# Substitutions in a minibinder against an LRAT domain protein

A tryptophan, the bulkiest of the amino acids, sat in a loop at one side of the site. Around it lay strands, a helical stretch and more loops, rich in leucine and methionine. The target was an LRAT domain-containing protein from the fish group Percomorphaceae, and the binder was a helical protein of 90 residues. All structures and binding verdicts here were computed, and none was checked by experiment.

Target sequence: MDLLGNWNSIFPQMTWRQIDQSVSTAEFGDLIEFAHPWSGLSLWGVYVGEGHVIHFGVGDENMTQRACRSLLQQIVPKSNGDRVLRKTRICTQRITEIKVSPGTRIRVNNNKHNLVPSPQERMINCCETFLHQEFKYDLMNFNSEHFATFVRYGNAACNQIPFKEKNGTHVDTTQTLQMIMQQRVETEI

Starting binder: NKKKKRKRQELLVIFKYILMRYAEEIANMTEEEKRELAKALVEFMGLEITEEQKQALTEFFLEKLKQEAENYESGEGVPVTQEEIDDILN

Here is the predicted structure of the unmutated complex.
Amino acid sequence: MDLLGNWNSIFPQMTWRQIDQSVSTAEFGDLIEFAHPWSGLSLWGVYVGEGHVIHFGVGDENMTQRACRSLLQQIVPKSNGDRVLRKTRICTQRITEIKVSPGTRIRVNNNKHNLVPSPQERMINCCETFLHQEFKYDLMNFNSEHFATFVRYGNAACNQIPFKEKNGTHVDTTQTLQMIMQQRVETEI
Amino acid sequence: NKKKKRKRQELLVIFKYILMRYAEEIANMTEEEKRELAKALVEFMGLEITEEQKQALTEFFLEKLKQEAENYESGEGVPVTQEEIDDILN
């Protein structure tokens, strides 16, 4: 075993995937950024221990067929009655098993949103509430970054969209997710 | 005018997302499939532009998709800028 256990030298796809050392010391609730080269775009998850993240739309599971129009509608749904072919499931996945495009860097990044993390108990409750639920993925209004930041900060935020509000927070999405959290508590009582 | 600028910015974000999220699918598309994706993207945005501008923008995205497919194995990125889009639409 060399520096990384020699497994990077065995698999060709590992030459284009770089896992930053910050991931090896990640703590529950840390944001995991899957940073794309050149574009400045990223996908986001939340570290939940033992090399796993909870995420919304980072993995490419169950996407077996794409017509060009259905692809676009799955990432930017229109409200005019266009059908959305499928919803995206919030799931946990081992970081090393998430398929990413070549050149993607994987790192802990808690410093991009200027928000204060929630107490760990609230983050745990949030993860438990949302795990396995399905939602329409919406690049502009509810993507992987909105979900991950809502878990960590209680505010759905995205810094990748040019018409974002202060600190990238999205008030409507935050309120929707908060209502879902409240509904779970009421059901369990 | 702000509305036109916003739609062009959305177009760029959407296209960058497609390059990022669907790199493997793009690498496996035929040129005809890439052209249909580029055409669908331009039509999806509902831009107030001429048919000549639509065609030029479609060819621009098609070329970027071809570059992404060529660069897939190396992980080399495909730069796409707001200026490139704006130049086509002026």

The binder's first helix made most of the starting contacts. Each design added one substitution to the parent sequence, meaning the best one found up to that point.

## Tyrosine 17 to glutamine

Tyr17, in the binder's first helix, rested against the target's Ile75, Tyr137 and Leu139. With glutamine there, the design was a far poorer predicted binder, and the model found no reliable placement for it. This particular arrangement probably depended on the ring's broad contact with those three side chains.

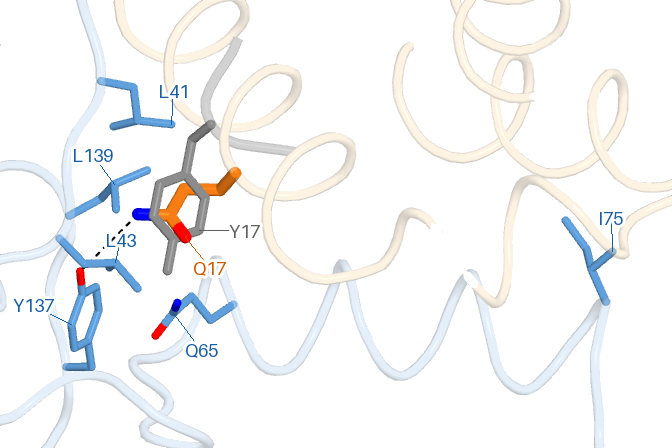
Tyrosine 17 (gray) to glutamine (orange), with the target's residues in blue, including Ile75, Tyr137 and Leu139. These views use one predicted model apiece and draw its polar contacts as dashes; the text goes by what most predictions agree on, which may be fewer bonds.

## Arginine 21 to alanine

One turn along, Arg21 formed a salt bridge with the target's Asp60 and a hydrogen bond to the backbone of Gly59. Alanine was predicted to impair binding. It made no lasting contact, and the binder shifted, giving up contacts with the target's Leu71, Ile75 and Val76. A methyl group was probably too small to replace what arginine had supplied.

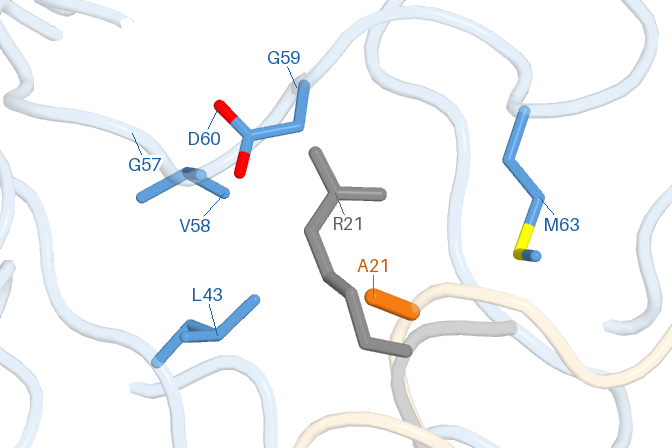
Arginine 21 to alanine, near the target's Leu43, Val58, Gly59 and Asp60.

## Arginine 21 to leucine

Leucine at the same position also removed the links to the target's Asp60 and Gly59. The modelled interaction got stronger, and this design became the parent sequence. Leu21 nestled against the target's Leu43 and Val58, suggesting that enough nonpolar bulk could outweigh a salt bridge here. The binder also moved: its Tyr17 left the target's Ile75, met Leu41 and hydrogen-bonded to Asn143.

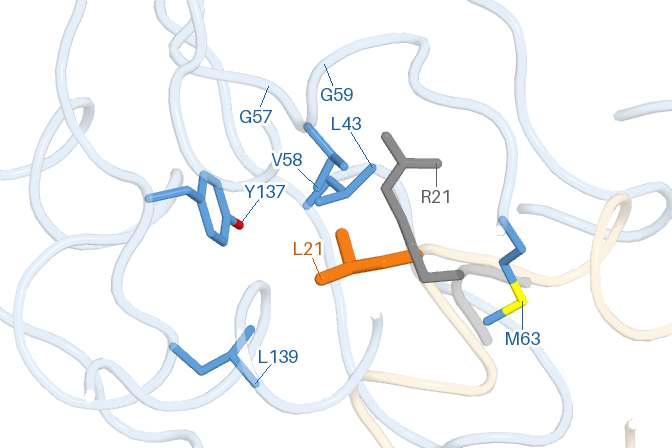
Arginine 21 to leucine, beside the target's Leu43, Val58 and Tyr137.

## Glutamate 59 to glutamine

Glu59, in the binder's third helix, had no regular partner on the target. Removing its charge left the design less likely to bind, by the model. Gln59 made no contact either, though contacts shifted elsewhere and the binder's Glu68 lost its hold on the target's loop tryptophan, Trp38. Nothing at position 59 itself explained the result.

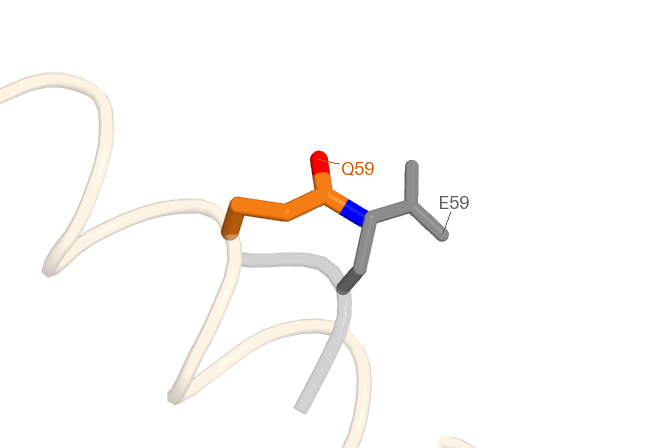
Glutamate 59 to glutamine, with no target residue near enough to draw.

## Glutamate 25 to arginine

Glu25, in the first helix, lay against the target's Met63. Reversing its charge was predicted to impair binding severely. Arg25 touched the target's Thr64 and hydrogen-bonded to its backbone, but that did not compensate. A longer, positive side chain may have suited this spot badly, although the contacts showed no clear cause.

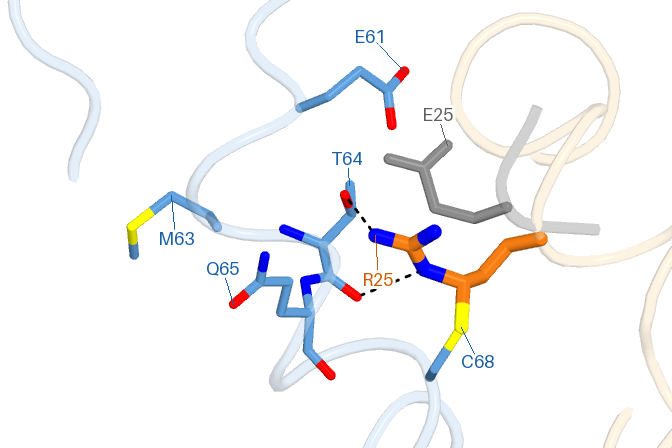
Glutamate 25 to arginine, near the target's Met63, Thr64 and Gln65.

## Tyrosine 17 to aspartate

In the Leu21 parent sequence, Tyr17 touched the target's Leu41 and Leu139 and hydrogen-bonded to Asn143. Aspartate made a much poorer predicted binder, with no dependable position on the target. Burying a short, charged side chain between two leucines was probably costly, since it would shed water and gain little packing.

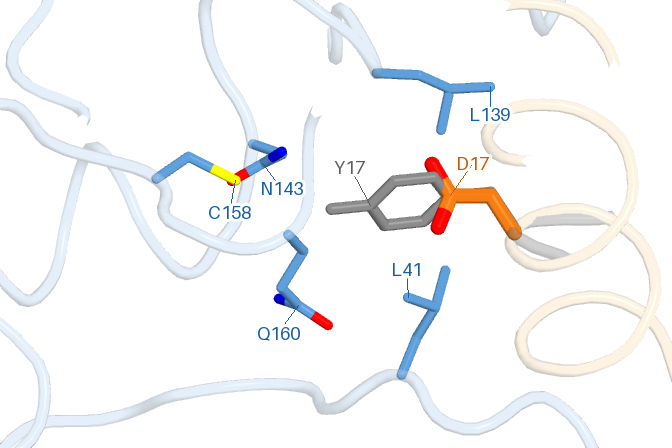
Tyrosine 17 to aspartate, overlaid on the parent's pose, with the target's Leu41, Leu139 and Asn143.

## Asparagine 71 to phenylalanine

Asn71, in the third helix, leaned on the target's Trp38. With phenylalanine, the modelled interaction became much weaker. Phe71 still touched the tryptophan, and the binder's Leu19 joined it, so lost contact was no explanation. The ring may have crowded the space beside the target's loop.

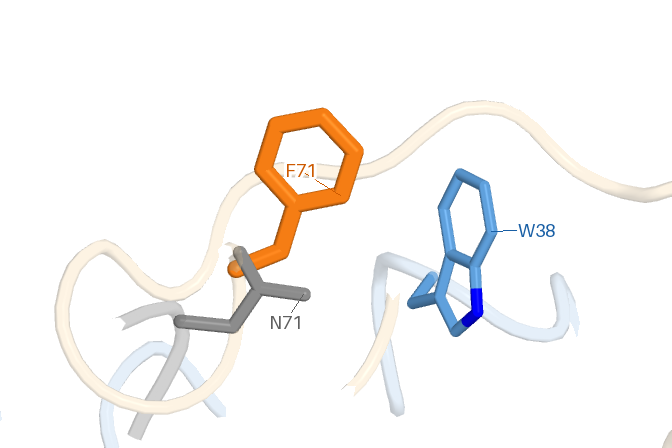
Asparagine 71 to phenylalanine, next to the target's Trp38.

## Alanine 40 to phenylalanine

Ala40, in the second helix, sat against the target's Leu72. Phenylalanine made binding less likely, by the model. Despite its size, it found no stable contact, and the binder's Tyr72 parted from the target's Ser101. Perhaps the ring could not fit where the methyl group had.

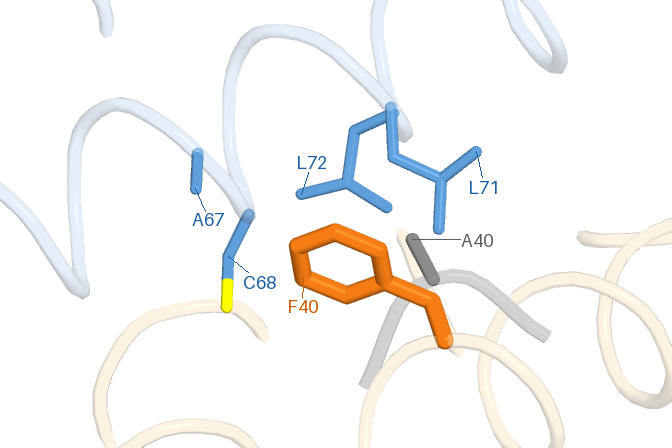
Alanine 40 to phenylalanine, near the target's Cys68, Leu71 and Leu72.

## Tyrosine 17 to glutamine, alongside leucine 21

Glutamine now replaced Tyr17 in the Leu21 parent sequence, where the ring touched the target's Leu41 and Leu139 and bonded to Asn143. This was a better predicted binder, and it became the new parent sequence.

Gln17 kept both leucine contacts and hydrogen-bonded to the backbone of Leu139. The binder's Glu10 also gained a salt bridge with the target's Arg83, while its Val13 and Phe44 met the target's Met140 and Pro77. Unlike aspartate, glutamine is neutral, reaches farther and can donate a hydrogen bond. The same substitution had fared badly alongside Arg21, so the shift that came with Leu21 probably created a setting that suited it.

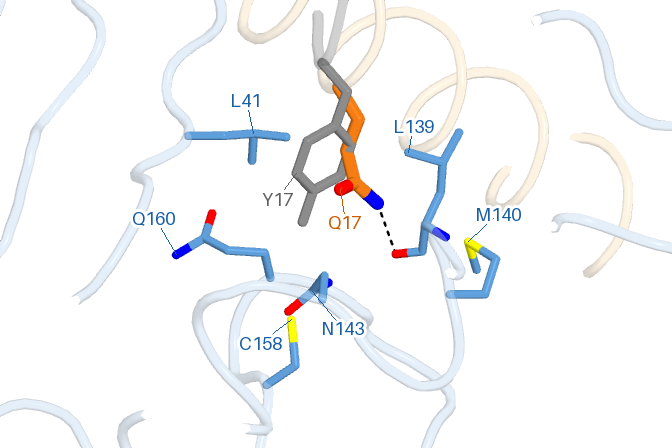
Tyrosine 17 to glutamine in the Leu21 binder, with the target's Leu41, Leu139, Met140 and Asn143.

## Proline 79 to lysine

Pro79, in a binder loop, lay along the target's Trp38, Ser39 and Gly40. Lysine probably weakened the modelled interaction, though the verdict was uncertain. It only grazed Trp38. Proline's compact, rigid ring may have held the two loops together better than a flexible chain could.

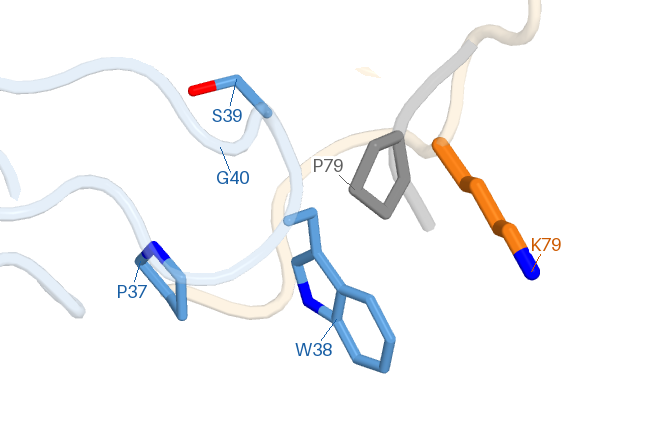
Proline 79 to lysine, by the target's Pro37, Trp38, Ser39 and Gly40.

## Lysine 16 to glycine

Lys16, in the first helix, stretched across the target's Ser39 and Leu41. Predicted binding fell sharply with glycine, which hardly reached the target's Trp38 and Leu41. The binder's Arg6 and Gln9 lost the target's Phe163, and its Gln17 lost Leu41. Glycine removed a packing surface and, being a poor helix former, may also have loosened the helix.

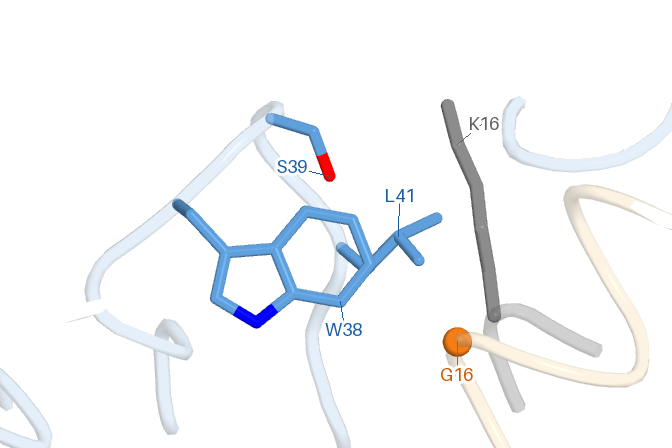
Lysine 16 to glycine, near the target's Trp38, Ser39 and Leu41.

## Tyrosine 22 to leucine

Tyr22, also in the first helix, spanned the target's Thr64, Ala67, Ile75 and Leu85. Leucine gave a poorer predicted binder. It reached only the target's Leu71, and the binder's Phe44 came away from the target's Val76 and Pro77. Nonpolar character alone seemed insufficient for a patch this wide.

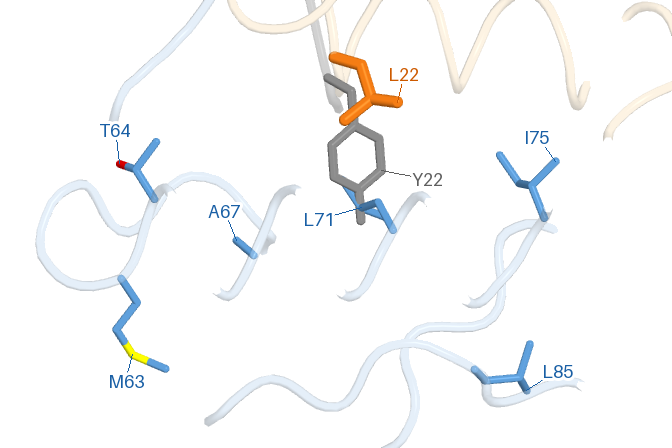
Tyrosine 22 to leucine, among the target's Thr64, Ala67, Leu71, Ile75 and Leu85.

## Glutamate 76 to aspartate

Glu76, in a binder loop, just brushed the target's Trp38. Shortening it by one carbon made the design far less likely to bind, by the model. Asp76 gained a backbone hydrogen bond to Trp38, while the binder's Tyr22 lost the target's Leu85. These modest changes did not account for so large a drop.

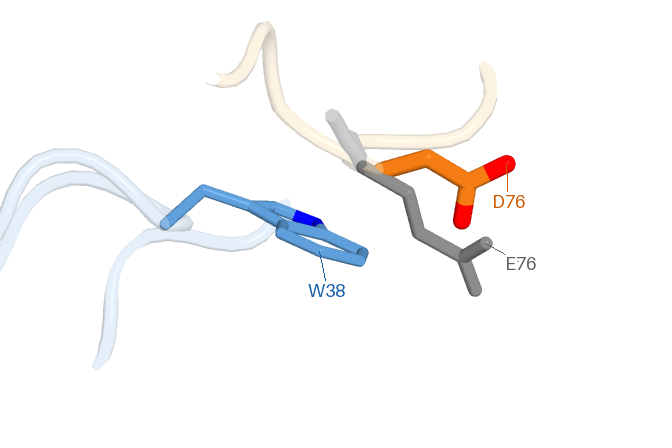
Glutamate 76 to aspartate, beside the target's Trp38.

## Glutamate 33 to tyrosine

Glu33, in the second helix, made no consistent contact with the target. Tyrosine was predicted to impair binding greatly. The ring reached the target's Leu72, but the binder's Ile18 and Phe44 lost the target's Ile75 and Val76, respectively. The new contact may have come at the price of more useful ones.

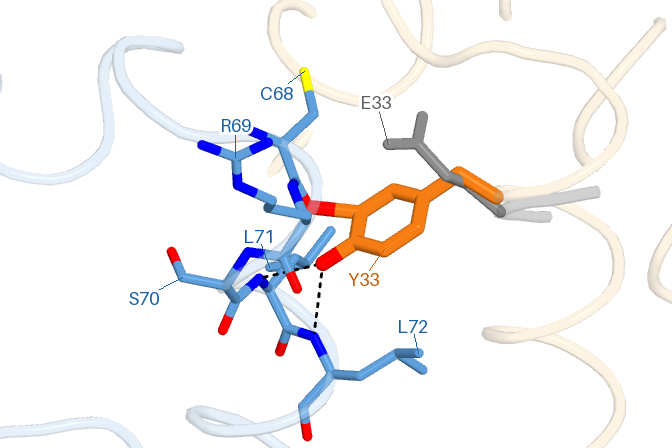
Glutamate 33 to tyrosine, near the target's Cys68, Leu71 and Leu72.

## Methionine 20 to asparagine

Met20, in the first helix, lay on the target's His36, Leu41, Ser42 and Leu43, all strand residues. Asparagine left a far poorer predicted binder that the model could not place with confidence. A short, polar amide probably could not cover this surface as methionine's pliable, nonpolar chain had.

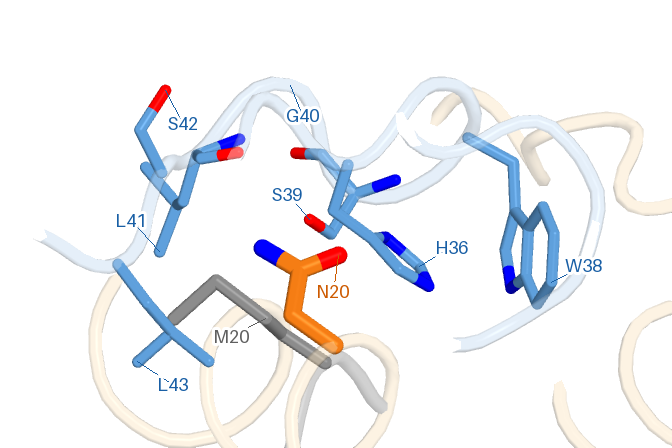
Methionine 20 to asparagine, overlaid on the parent's pose, with the target's His36, Leu41, Ser42 and Leu43.

## Isoleucine 14 to arginine

Ile14, in the first helix, rested on the target's Arg83. Arginine weakened the modelled interaction greatly. It touched the target's Met140 instead, and farther off the binder's Glu25 and Pro79 lost the target's Thr64 and Trp38. Repulsion between the two arginines was a plausible cause.

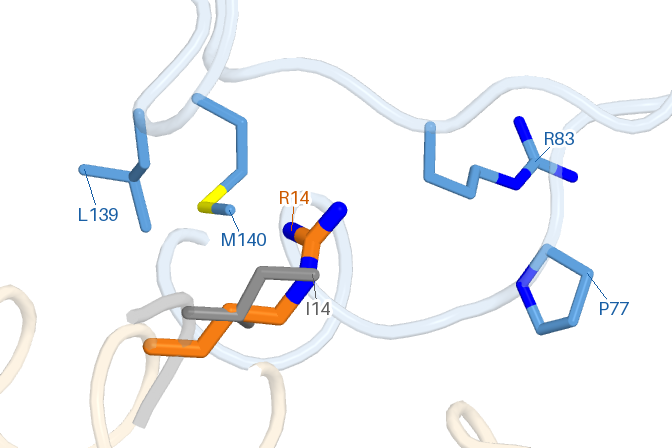
Isoleucine 14 to arginine, near the target's Pro77, Arg83 and Met140.

## Glutamate 10 to tyrosine

Glu10, in the first helix, formed a salt bridge with the target's Arg83 and touched Met140 and Phe163. By the model, tyrosine made binding much less likely. It kept both nonpolar contacts but lost the salt bridge, suggesting that the charge mattered more than added bulk.

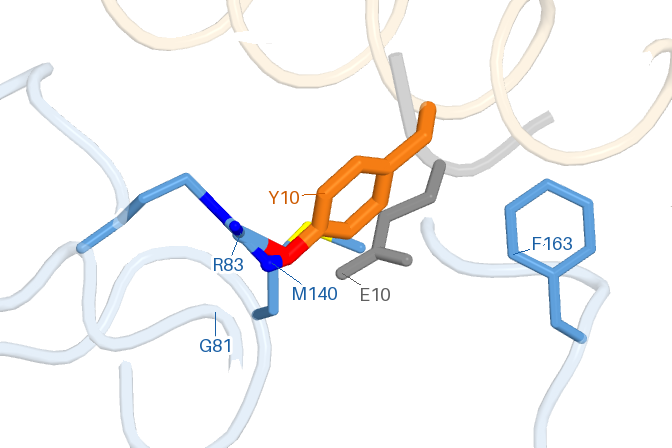
Glutamate 10 to tyrosine, with the target's Arg83, Met140 and Phe163.

## The resulting binder

The best design carried two substitutions, arginine 21 to leucine and tyrosine 17 to glutamine. It was a far better predicted binder than the starting sequence, with a confidently modelled interface.

Final binder: NKKKKRKRQELLVIFKQILMLYAEEIANMTEEEKRELAKALVEFMGLEITEEQKQALTEFFLEKLKQEAENYESGEGVPVTQEEIDDILN

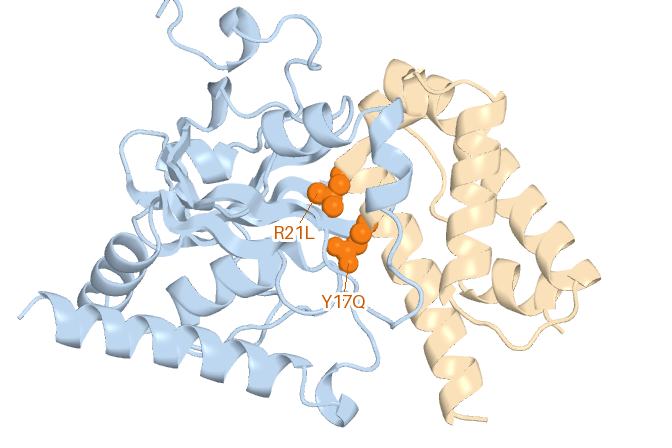
The final complex, with the target in pale blue, the binder in pale orange and the side chains of Gln17 and Leu21 as orange spheres.

## What this target wanted

The predictions favored an interface carried by the binder's first helix. At its center, they preferred sizable nonpolar side chains: Met20 over the target's His36 and Leu41 to Leu43, and Leu21 against the target's Leu43 and Tyr137. A broad ring at binder position 22 covered the target's Thr64, Ala67, Ile75 and Leu85, while the long chain of Lys16 covered Ser39 and Leu41.

Polar residues were favored where they had specific partners. The binder's Glu10 paired with the target's Arg83, with uncharged Ile14 alongside. Glutamine at position 17 bonded to the backbone of the target's Leu139, but was preferred only once Leu21 was present.

The model disfavored shrinking positions 16, 20 and 22, alanine at 21, aspartate at 17, and arginine at 14 or 25. It also disfavored new aromatic rings at 10, 33, 40 and 71. Around the target's Trp38, it preferred the binder's existing Asn71, Glu76 and, less certainly, Pro79. Even Glu59, away from the target, was best left unchanged in these predictions.